Researcher: Which surface of acyl-coenzyme A thioesterase 13 from Scleractinia does this minibinder cover?

The target is: MAAVLQKVRQFLMASVTAKGFDRLANKIELLSMVEGKASFKMKVDESHQNGMGNLHGGMTATLVDMLTTAVVYTKPPHLPGVSVDMSISYLRPAAVGEEITINAEVIKMGRTLVFTAAELLNKDGKLVAKASHTKFIGQGQPAAVIE

The starting binder is: MTESVTKGNWERNANITRDKRGNVVAFAEVDLTVDGRLVKLVLFGMLPPDAEEPEGVTADLEITKDDGEKVVISAPMDPELRDEFVAEIKKAAA

Structure prediction before any mutation:
Amino acid sequence: MAAVLQKVRQFLMASVTAKGFDRLANKIELLSMVEGKASFKMKVDESHQNGMGNLHGGMTATLVDMLTTAVVYTKPPHLPGVSVDMSISYLRPAAVGEEITINAEVIKMGRTLVFTAAELLNKDGKLVAKASHTKFIGQGQPAAVIE
Amino acid sequence: MTESVTKGNWERNANITRDKRGNVVAFAEVDLTVDGRLVKLVLFGMLPPDAEEPEGVTADLEITKDDGEKVVISAPMDPELRDEFVAEIKKAAA
């Protein structure tokens, strides 16, 4: 697990130090991790906001993508995979200044497909969003972003 | 366990490398005993090539449950340990 933790930490930091869109997630904090499941937190700030002062739906999608990928990586054969589809239900706002919790887990690990779920919770433990993310881990996938 | 582990000796088991983007990536493990249980303290930090201070400097605890499952939880980092770890990252970058 410690070697896997190093790769997860490196994955998250590489994503947020690159000169790209994922820099918006630079305040993600890991709370806990087991094989196939992890919890994170992030304080919503102005860089994450939509026109109403709440967490942008696109930022929610970025968090789901990054963090479900991280939990897929925690399971053998430790491949990040390539997205096949992602579905998100947006259920409640999360205001700037609010801390959200992101829970991600692998629901099923097949030979070529991995099914994951994520949920975002507000400070009161109520659902902000609920998501599923299917990834391909079969032959021919691109190299992992962790390099 | 609800607190940071007590100050322990740094073991020379740090692995500090450069990635393909030029970041200095540091990883270290320290075996500790907390309330009679073996716990692994894991340090991580990264220094981008154009930065003066490391980023993502973290400490985590790896705890092995009775069934053999390993659980990682975040830990507060002792300020003196943090300063020592940061200094090693900067030294490796020089």
């Amino acid at each position: 697990m410690a070697a896997v933790l190093q790769k997860v930490r490196q994955f998250l930091m590489a994503s947020v130090t690159a000169k790209g869109f994922d820099r918006l997630a630079n305040k993600i904090e890991l709370l806990s991790m087991v094989e196939g499941k992890a919890s994170f937190k992030m304080k919503v700030d102005e860089s994450h906001q939509n026109g109403m002062g709440n967490l942008h739906g696109g930022m929610t999608a970025t968090l789901v993508d990054m963090l479900t990928t991280a939990v897929v990586y925690t399971k053998p054969p430790h491949l990040p995979g390539v997205s096949v589809d992602m579905s998100i239900s947006y259920l409640r706002p999360a205001a700037v200044g609010e801390e959200i919790t992101i829970n991600a887990e692998v629901i099923k690990m097949g030979r070529t497909l991995v099914f994951t779920a994520a949920e975002l919770l507000n400070k009161d433990g109520k659902l902000v969003a609920k998501a599923s993310h299917t990834k391909f881990i079969g032959q021919g996938q691109p190299a992992a972003v962790i390099e | 366990m609800t607190e940071s582990v007590t100050k322990g000796n740094w073991e020379r088991n740090a692995n500090i490398t450069r990635d393909k983007r030029g970041n200095v990536v540091a990883f270290a493990e320290v075996d500790l005993t907390v309330d009679g249980r073996l716990v692994k303290l894991v340090l991580f930090g990264m220094l981008p090539p154009d930065a003066e201070e490391p980023e993502g400097v973290t400490a985590d605890l790896e705890i092995t449950k009775d069934d053999g499952e390993k659980v990682v939880i975040s830990a507060p980092m002792d300020p003196e340990l943090r300063d020592e770890f940061v200094a090693e990252i900067k030294k490796a970058a020089a």

Modeller: Its sheet lies across the target's N-terminal helix, and its fifth strand pairs with the target strand running from L30 to V34. All the structures and binding effects here are computed, and none is measured.

Researcher: Binder F27, on strand 2, rests against target A2 and Q6, and K70, on strand 5, against M1. Does F27D+K70M give the target a stronger partner?

Modeller: No, a weaker one is predicted, with no reliable pose. Replacing a packed ring with a charge may be costly, but the two swaps cannot be separated.

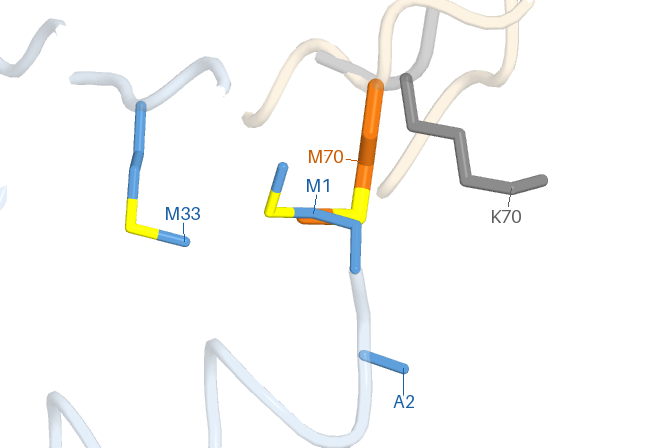
K70M overlaid on the parent's pose, with the old side chain gray, the new one orange and target M1, A2 and M33 blue. Only one of the repeated predictions is pictured each time, with dashes for its possible hydrogen bonds; a bond that most other predictions lack is treated as absent in the text.

Researcher: Is F27Y+E69H a better binder? It changes the same ring, plus strand 5's E69, which touches target V34.

Modeller: No, it is predicted to be far poorer. Its placement is uncertain, so contacts cannot explain the loss.

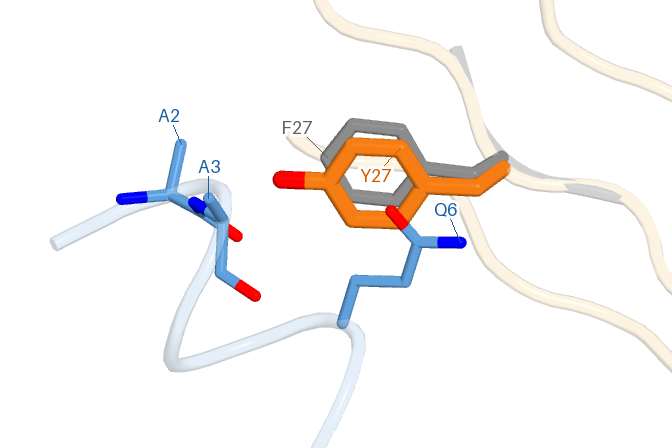
F27Y overlaid on the parent's pose, beside target A2, A3 and Q6.

Researcher: Binder loop residue R21 hydrogen-bonds to the backbone of target A14, and S74, on strand 5, pairs with L31. Would R21W+S74A make binding worse or better?

Modeller: Better, by prediction, and this becomes the parent sequence. W21 has no steady contact, while A74 keeps the backbone bond and also nestles against L31. Its methyl may suit that leucine better than a hydroxyl does, though neither swap is isolated.

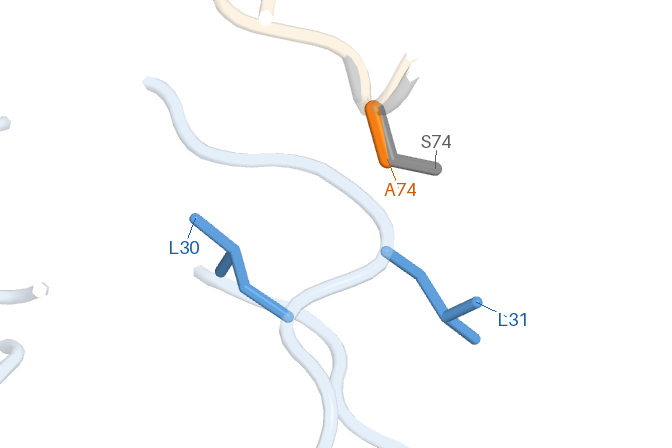
S74A beside target L30 and L31.

Researcher: Binder K40, on strand 3, grazes target A2, T58, on strand 4, meets R9, and E69 meets V34. Is K40Y+T58W+E69Y bad news?

Modeller: Yes, very bad news for predicted binding, and no dependable pose emerges. Three large rings may crowd the interface.

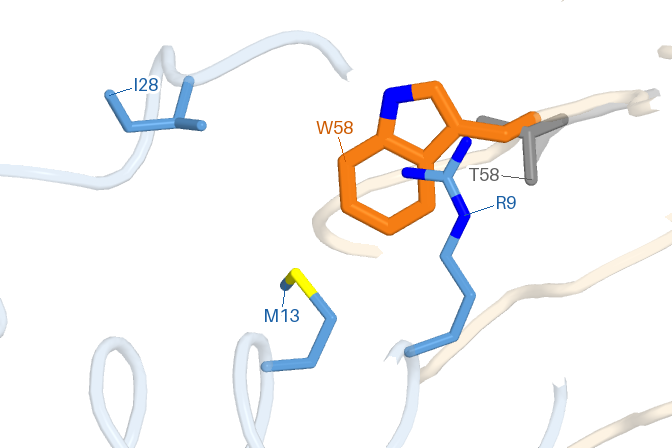
T58W beside target R9, M13 and I28.

Researcher: Does N23T+F27T+F44D make a stronger partner? Besides F27, it changes binder N23, on strand 2, which skims target T17, and F44, on strand 3, which covers R9, Q10 and M13.

Modeller: No, a far weaker one is expected, without a convincing placement. Losing both rings probably strips away much of the packing against the helix.

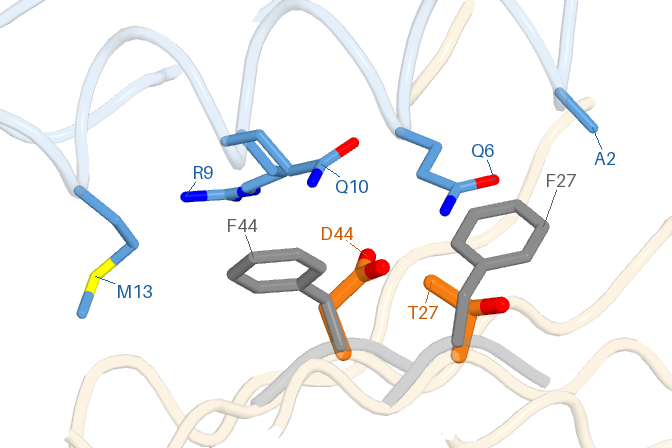
F44D and F27T overlaid on the parent's pose, beside target A2, Q6, R9, Q10 and M13.

Researcher: Binder T58 and K70 touch target R9 and M1, and V71, on strand 5, touches V34. Is T58D+K70V+V71Y a better binder?

Modeller: No, it is modelled as much poorer, and its pose is unresolved. Aspartate near arginine sounds attractive, but nothing shows that they pair, or which swap does the harm.

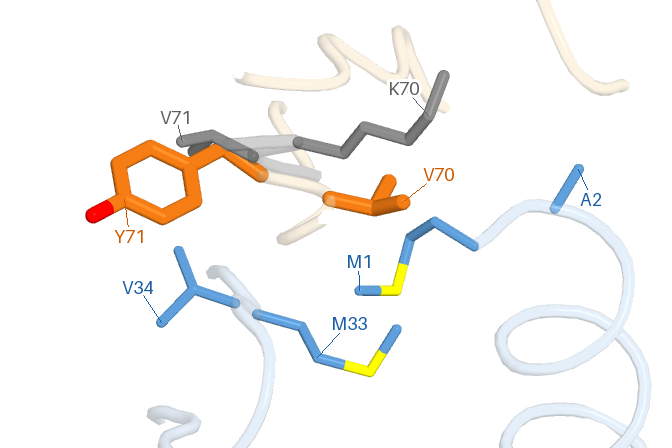
K70V and V71Y overlaid on the parent's pose, beside target M1, A2, M33 and V34.

Researcher: Would F27Y+F44E+E69N, changing both helix-facing rings and a contact with target V34, be worse or better?

Modeller: Far worse in the prediction, with no trustworthy pose. As with aspartate, a charge at binder position 44 may be a poor substitute for a broad nonpolar face.

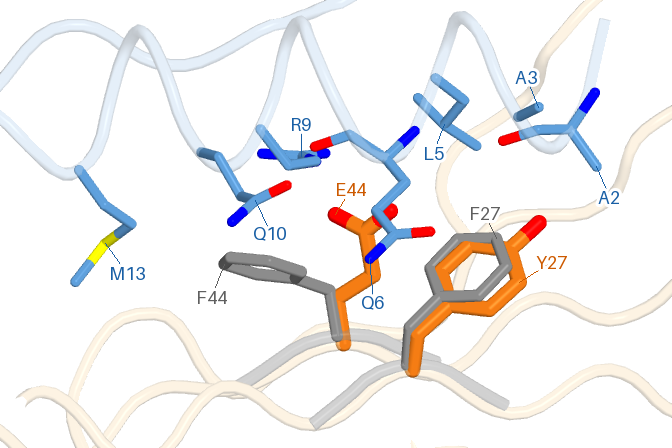
F44E and F27Y overlaid on the parent's pose, beside target A2, Q6, R9, Q10 and M13.

Researcher: Is F44I+E69D+V71K bad news? Binder F44 lies on the helix, and the other two touch target V34.

Modeller: Yes, predicted binding falls sharply. I44 keeps target R9 and M13 but loses Q10, D69 has no steady contact, and K71 still reaches V34. Nonpolar character alone may be insufficient at 44, although the other swaps could contribute.

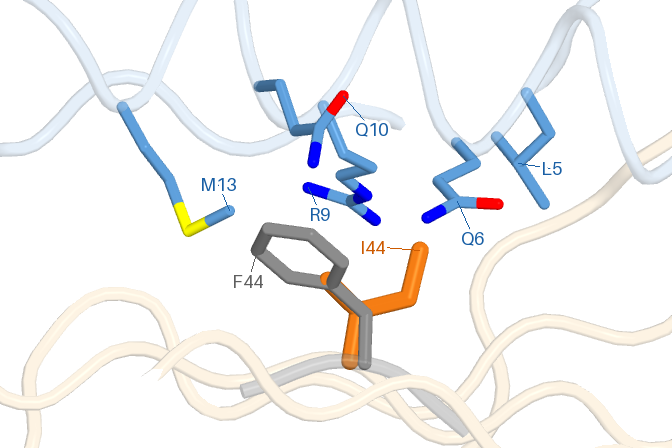
F44I beside target L5, Q6, R9, Q10 and M13.

Researcher: Binder loop residue E55 touches target V16, while E62, on strand 4, touches M1 and hydrogen-bonds to the A2 backbone. Does E55D+E62R make a stronger partner?

Modeller: No, a weaker one is computed. D55 shifts to target M13, and R62 lies against M1 and A2 without the hydrogen bond. Glutamate can accept a bond from an exposed amide at a helix's start, which arginine's side chain cannot, so that loss may matter.

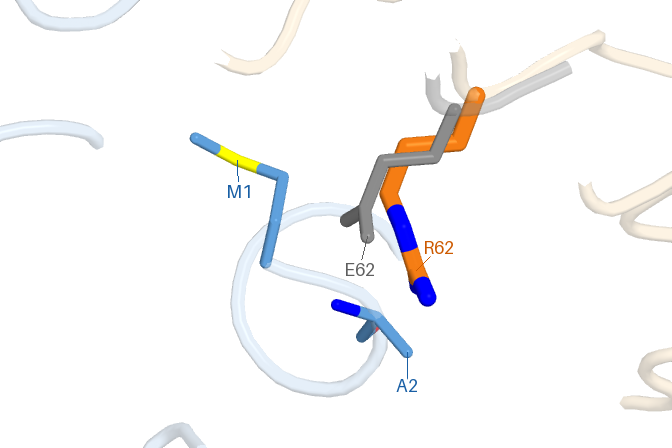
E62R beside target M1 and A2.

Researcher: N13, in the binder's first helix, has no steady target contact. Is the N13T candidate a better binder?

Modeller: No, it is predicted to be on par, so the parent sequence stays. Threonine makes no lasting contact either, which probably explains it.

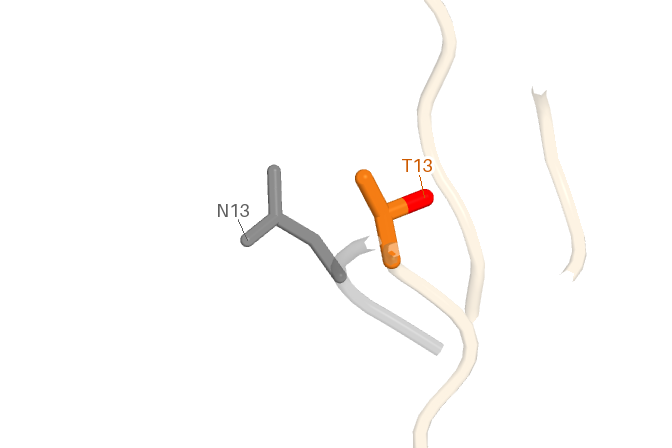
N13T, with no target residue near enough to draw.

Researcher: Binder M46, on strand 3, leans on target M13. Would M46F be worse or better?

Modeller: Better, as modelled, and it joins the parent sequence. F46 spans target M13, A14 and T17, although binder E55 loses its contact with V16. The broad ring likely covers this largely nonpolar patch more fully.

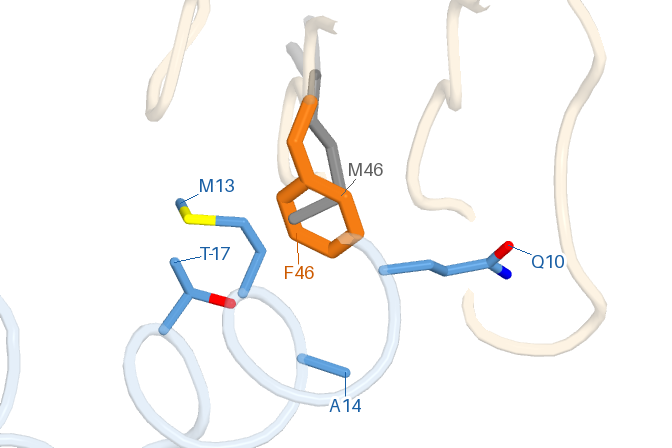
M46F beside target Q10, M13, A14 and T17.

Researcher: Binder F27 still meets target A2 and Q6, and E55 now only brushes M13 and T17. Is F27Y+E55G bad news?

Modeller: Neither good nor bad for predicted binding, and it is not kept. Y27 retains the packing and hydrogen-bonds to the A2 backbone, G55 grazes M13, and binder F44 gains Q6. Tyrosine thus seems tolerable here, so the earlier losses with F27Y may reflect its companion swaps or a different parent.

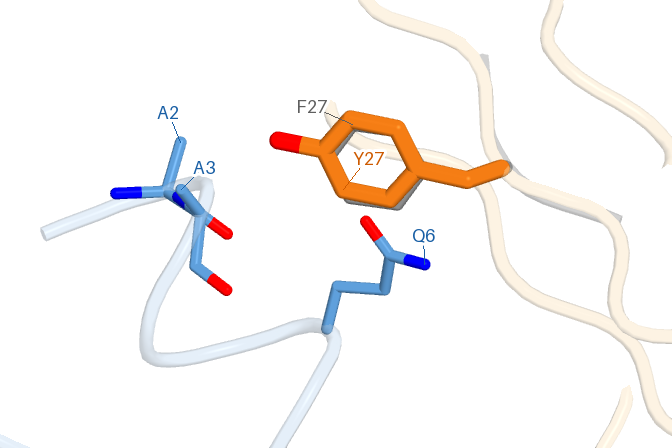
F27Y beside target A2, A3 and Q6.

Researcher: Binder E29, on strand 2, just reaches target A2. Does E29D make a stronger partner?

Modeller: No, an equivalent one is predicted, and E29 stays. The shorter side chain loses a contact that apparently adds little.

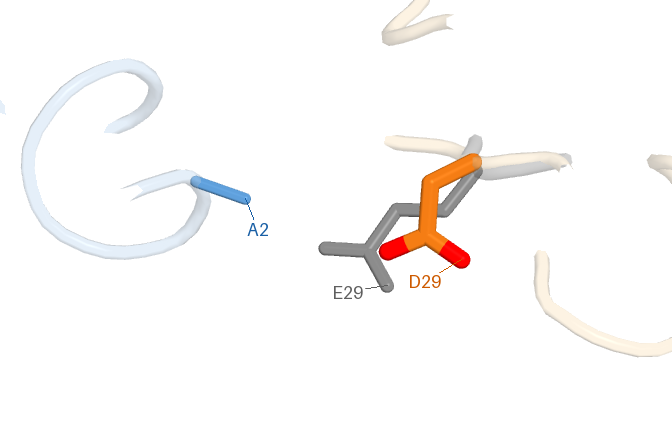
E29D beside target A2.

Researcher: On binder strand 5, E69 now grazes target V34, I73 grazes L31 and S32, and A74 pairs with L31. Is E69K+I73S+A74V a better binder?

Modeller: No, it is expected to be far poorer. K69 has no steady contact, S73 remains marginal, and V74 touches L31 without the backbone bond. Binder E29 gains packing against A2, but disturbed strand pairing plausibly outweighs that.

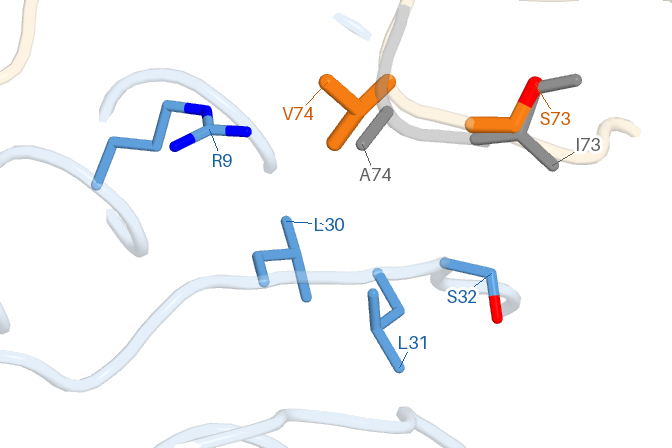
A74V and I73S beside target R9, L30, L31 and S32.

Researcher: Binder K40 only skims target A2. Would K40L be worse or better?

Modeller: Neither, by prediction, so K40 stays. Leucine also just skims A2, probably too lightly for its nonpolar surface to help.

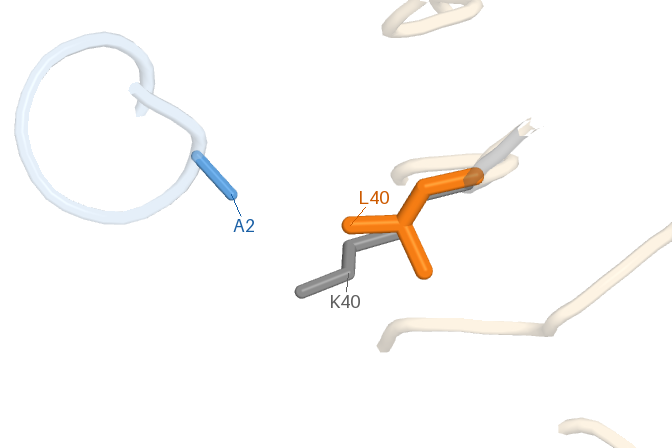
K40L beside target A2.

Researcher: Binder F46 covers target M13, A14 and T17, and T58 both touches and hydrogen-bonds to R9. Is F46I+T58Y bad news?

Modeller: Yes, a large loss is predicted. I46 gives up A14, and Y58 lies against R9 and M13 without the hydrogen bond. Reduced coverage and the missing bond could both contribute.

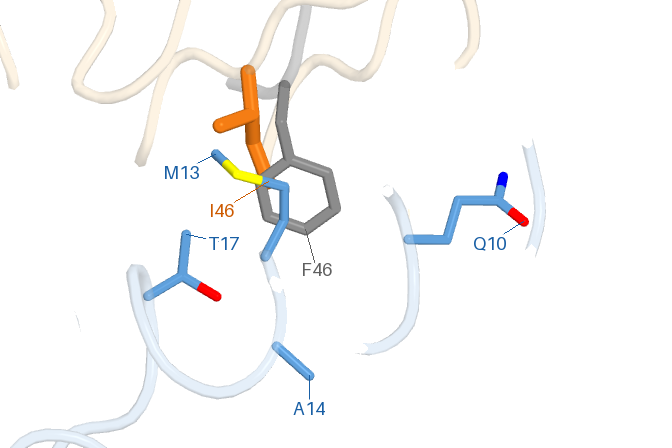
F46I beside target Q10, M13, A14 and T17.

Researcher: Does F46L+P48A make a stronger partner? It changes that same ring and binder loop residue P48, which rests on target T17.

Modeller: No, a much weaker one is computed. L46 reaches only M13 and A48 hardly meets T17, though binder E55 regains V16. The smaller side chains seem to leave this end of the helix poorly covered.

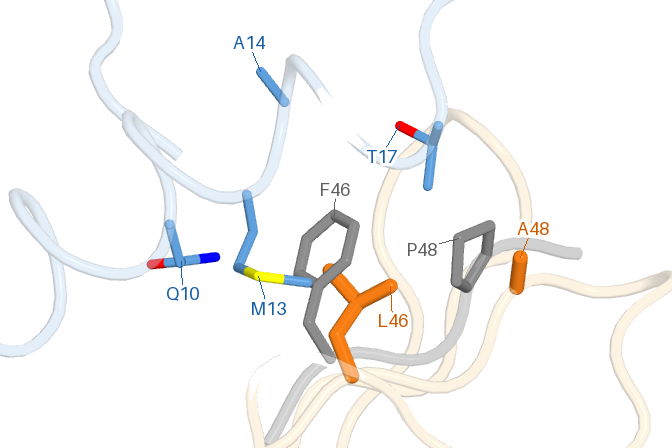
F46L and P48A beside target Q10, M13, A14 and T17.

Researcher: Binder N9 in helix 1, W21 in a loop and L38 on strand 3 all lack steady target contacts. Is N9D+W21R+L38P a better binder?

Modeller: Yes, it is predicted to be better, and becomes the parent sequence. The restored R21 brushes target A18, while D9 and P38 make no steady contact, so the contacts do not explain the gain.

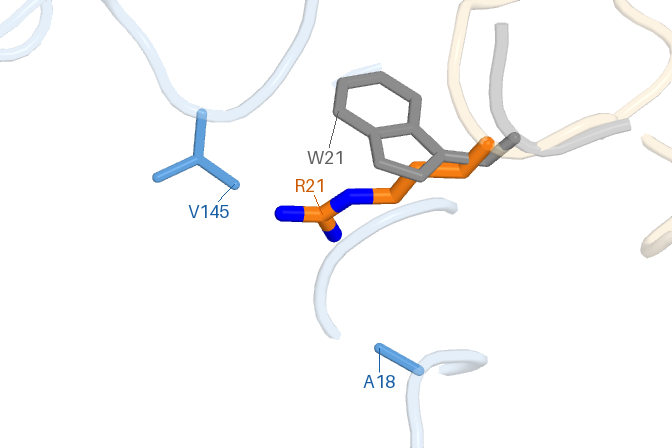
W21R beside target A18 and V145.

Researcher: Which candidate is best overall?

Modeller: That one, carrying N9D+L38P+M46F+S74A relative to the start. It is predicted to bind far better than the starting design, with a confidently modelled interface.

Its sequence is: MTESVTKGDWERNANITRDKRGNVVAFAEVDLTVDGRPVKLVLFGFLPPDAEEPEGVTADLEITKDDGEKVVIAAPMDPELRDEFVAEIKKAAA

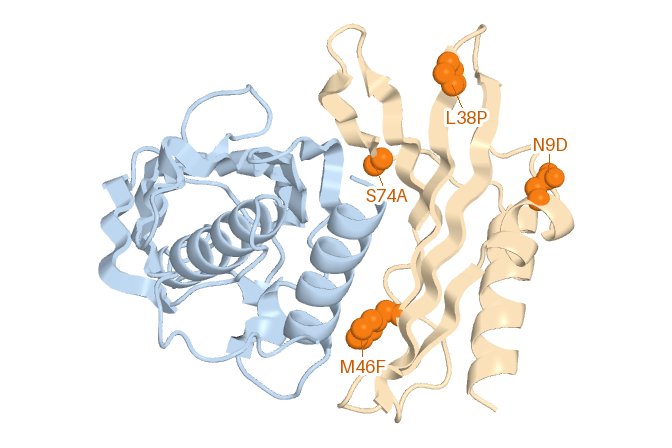
The final complex, with the target pale blue, the binder pale orange and side chains that differ from the start as orange spheres.

Researcher: What does this target want from a binder?

Modeller: The predictions favor aromatic rings along the target helix: binder F27, or perhaps tyrosine, over A2 and Q6, F44 over R9, Q10 and M13, and F46 over M13, A14 and T17. Only F46 has its benefit isolated by a single swap. Around them, binder V25, V42 and P48 supply compact nonpolar contacts with target Q10, L5 and T17.

They also favor polar partners in specific places. Binder T58 hydrogen-bonds to target R9 and D60 forms a salt bridge with it, E62 bonds to the A2 backbone, and K20 pairs with E147. At the sheet's edge, binder V72 and a small A74 make backbone bonds to target M33 and L31.

The changes to avoid, judging from combined swaps, are charged or smaller residues in place of the rings, bulky or acidic residues at 58, charge reversal at 62, and anything that disturbs the strand pairing. Single swaps at the fringe, at binder positions 13, 29 and 40, leave predicted binding about the same.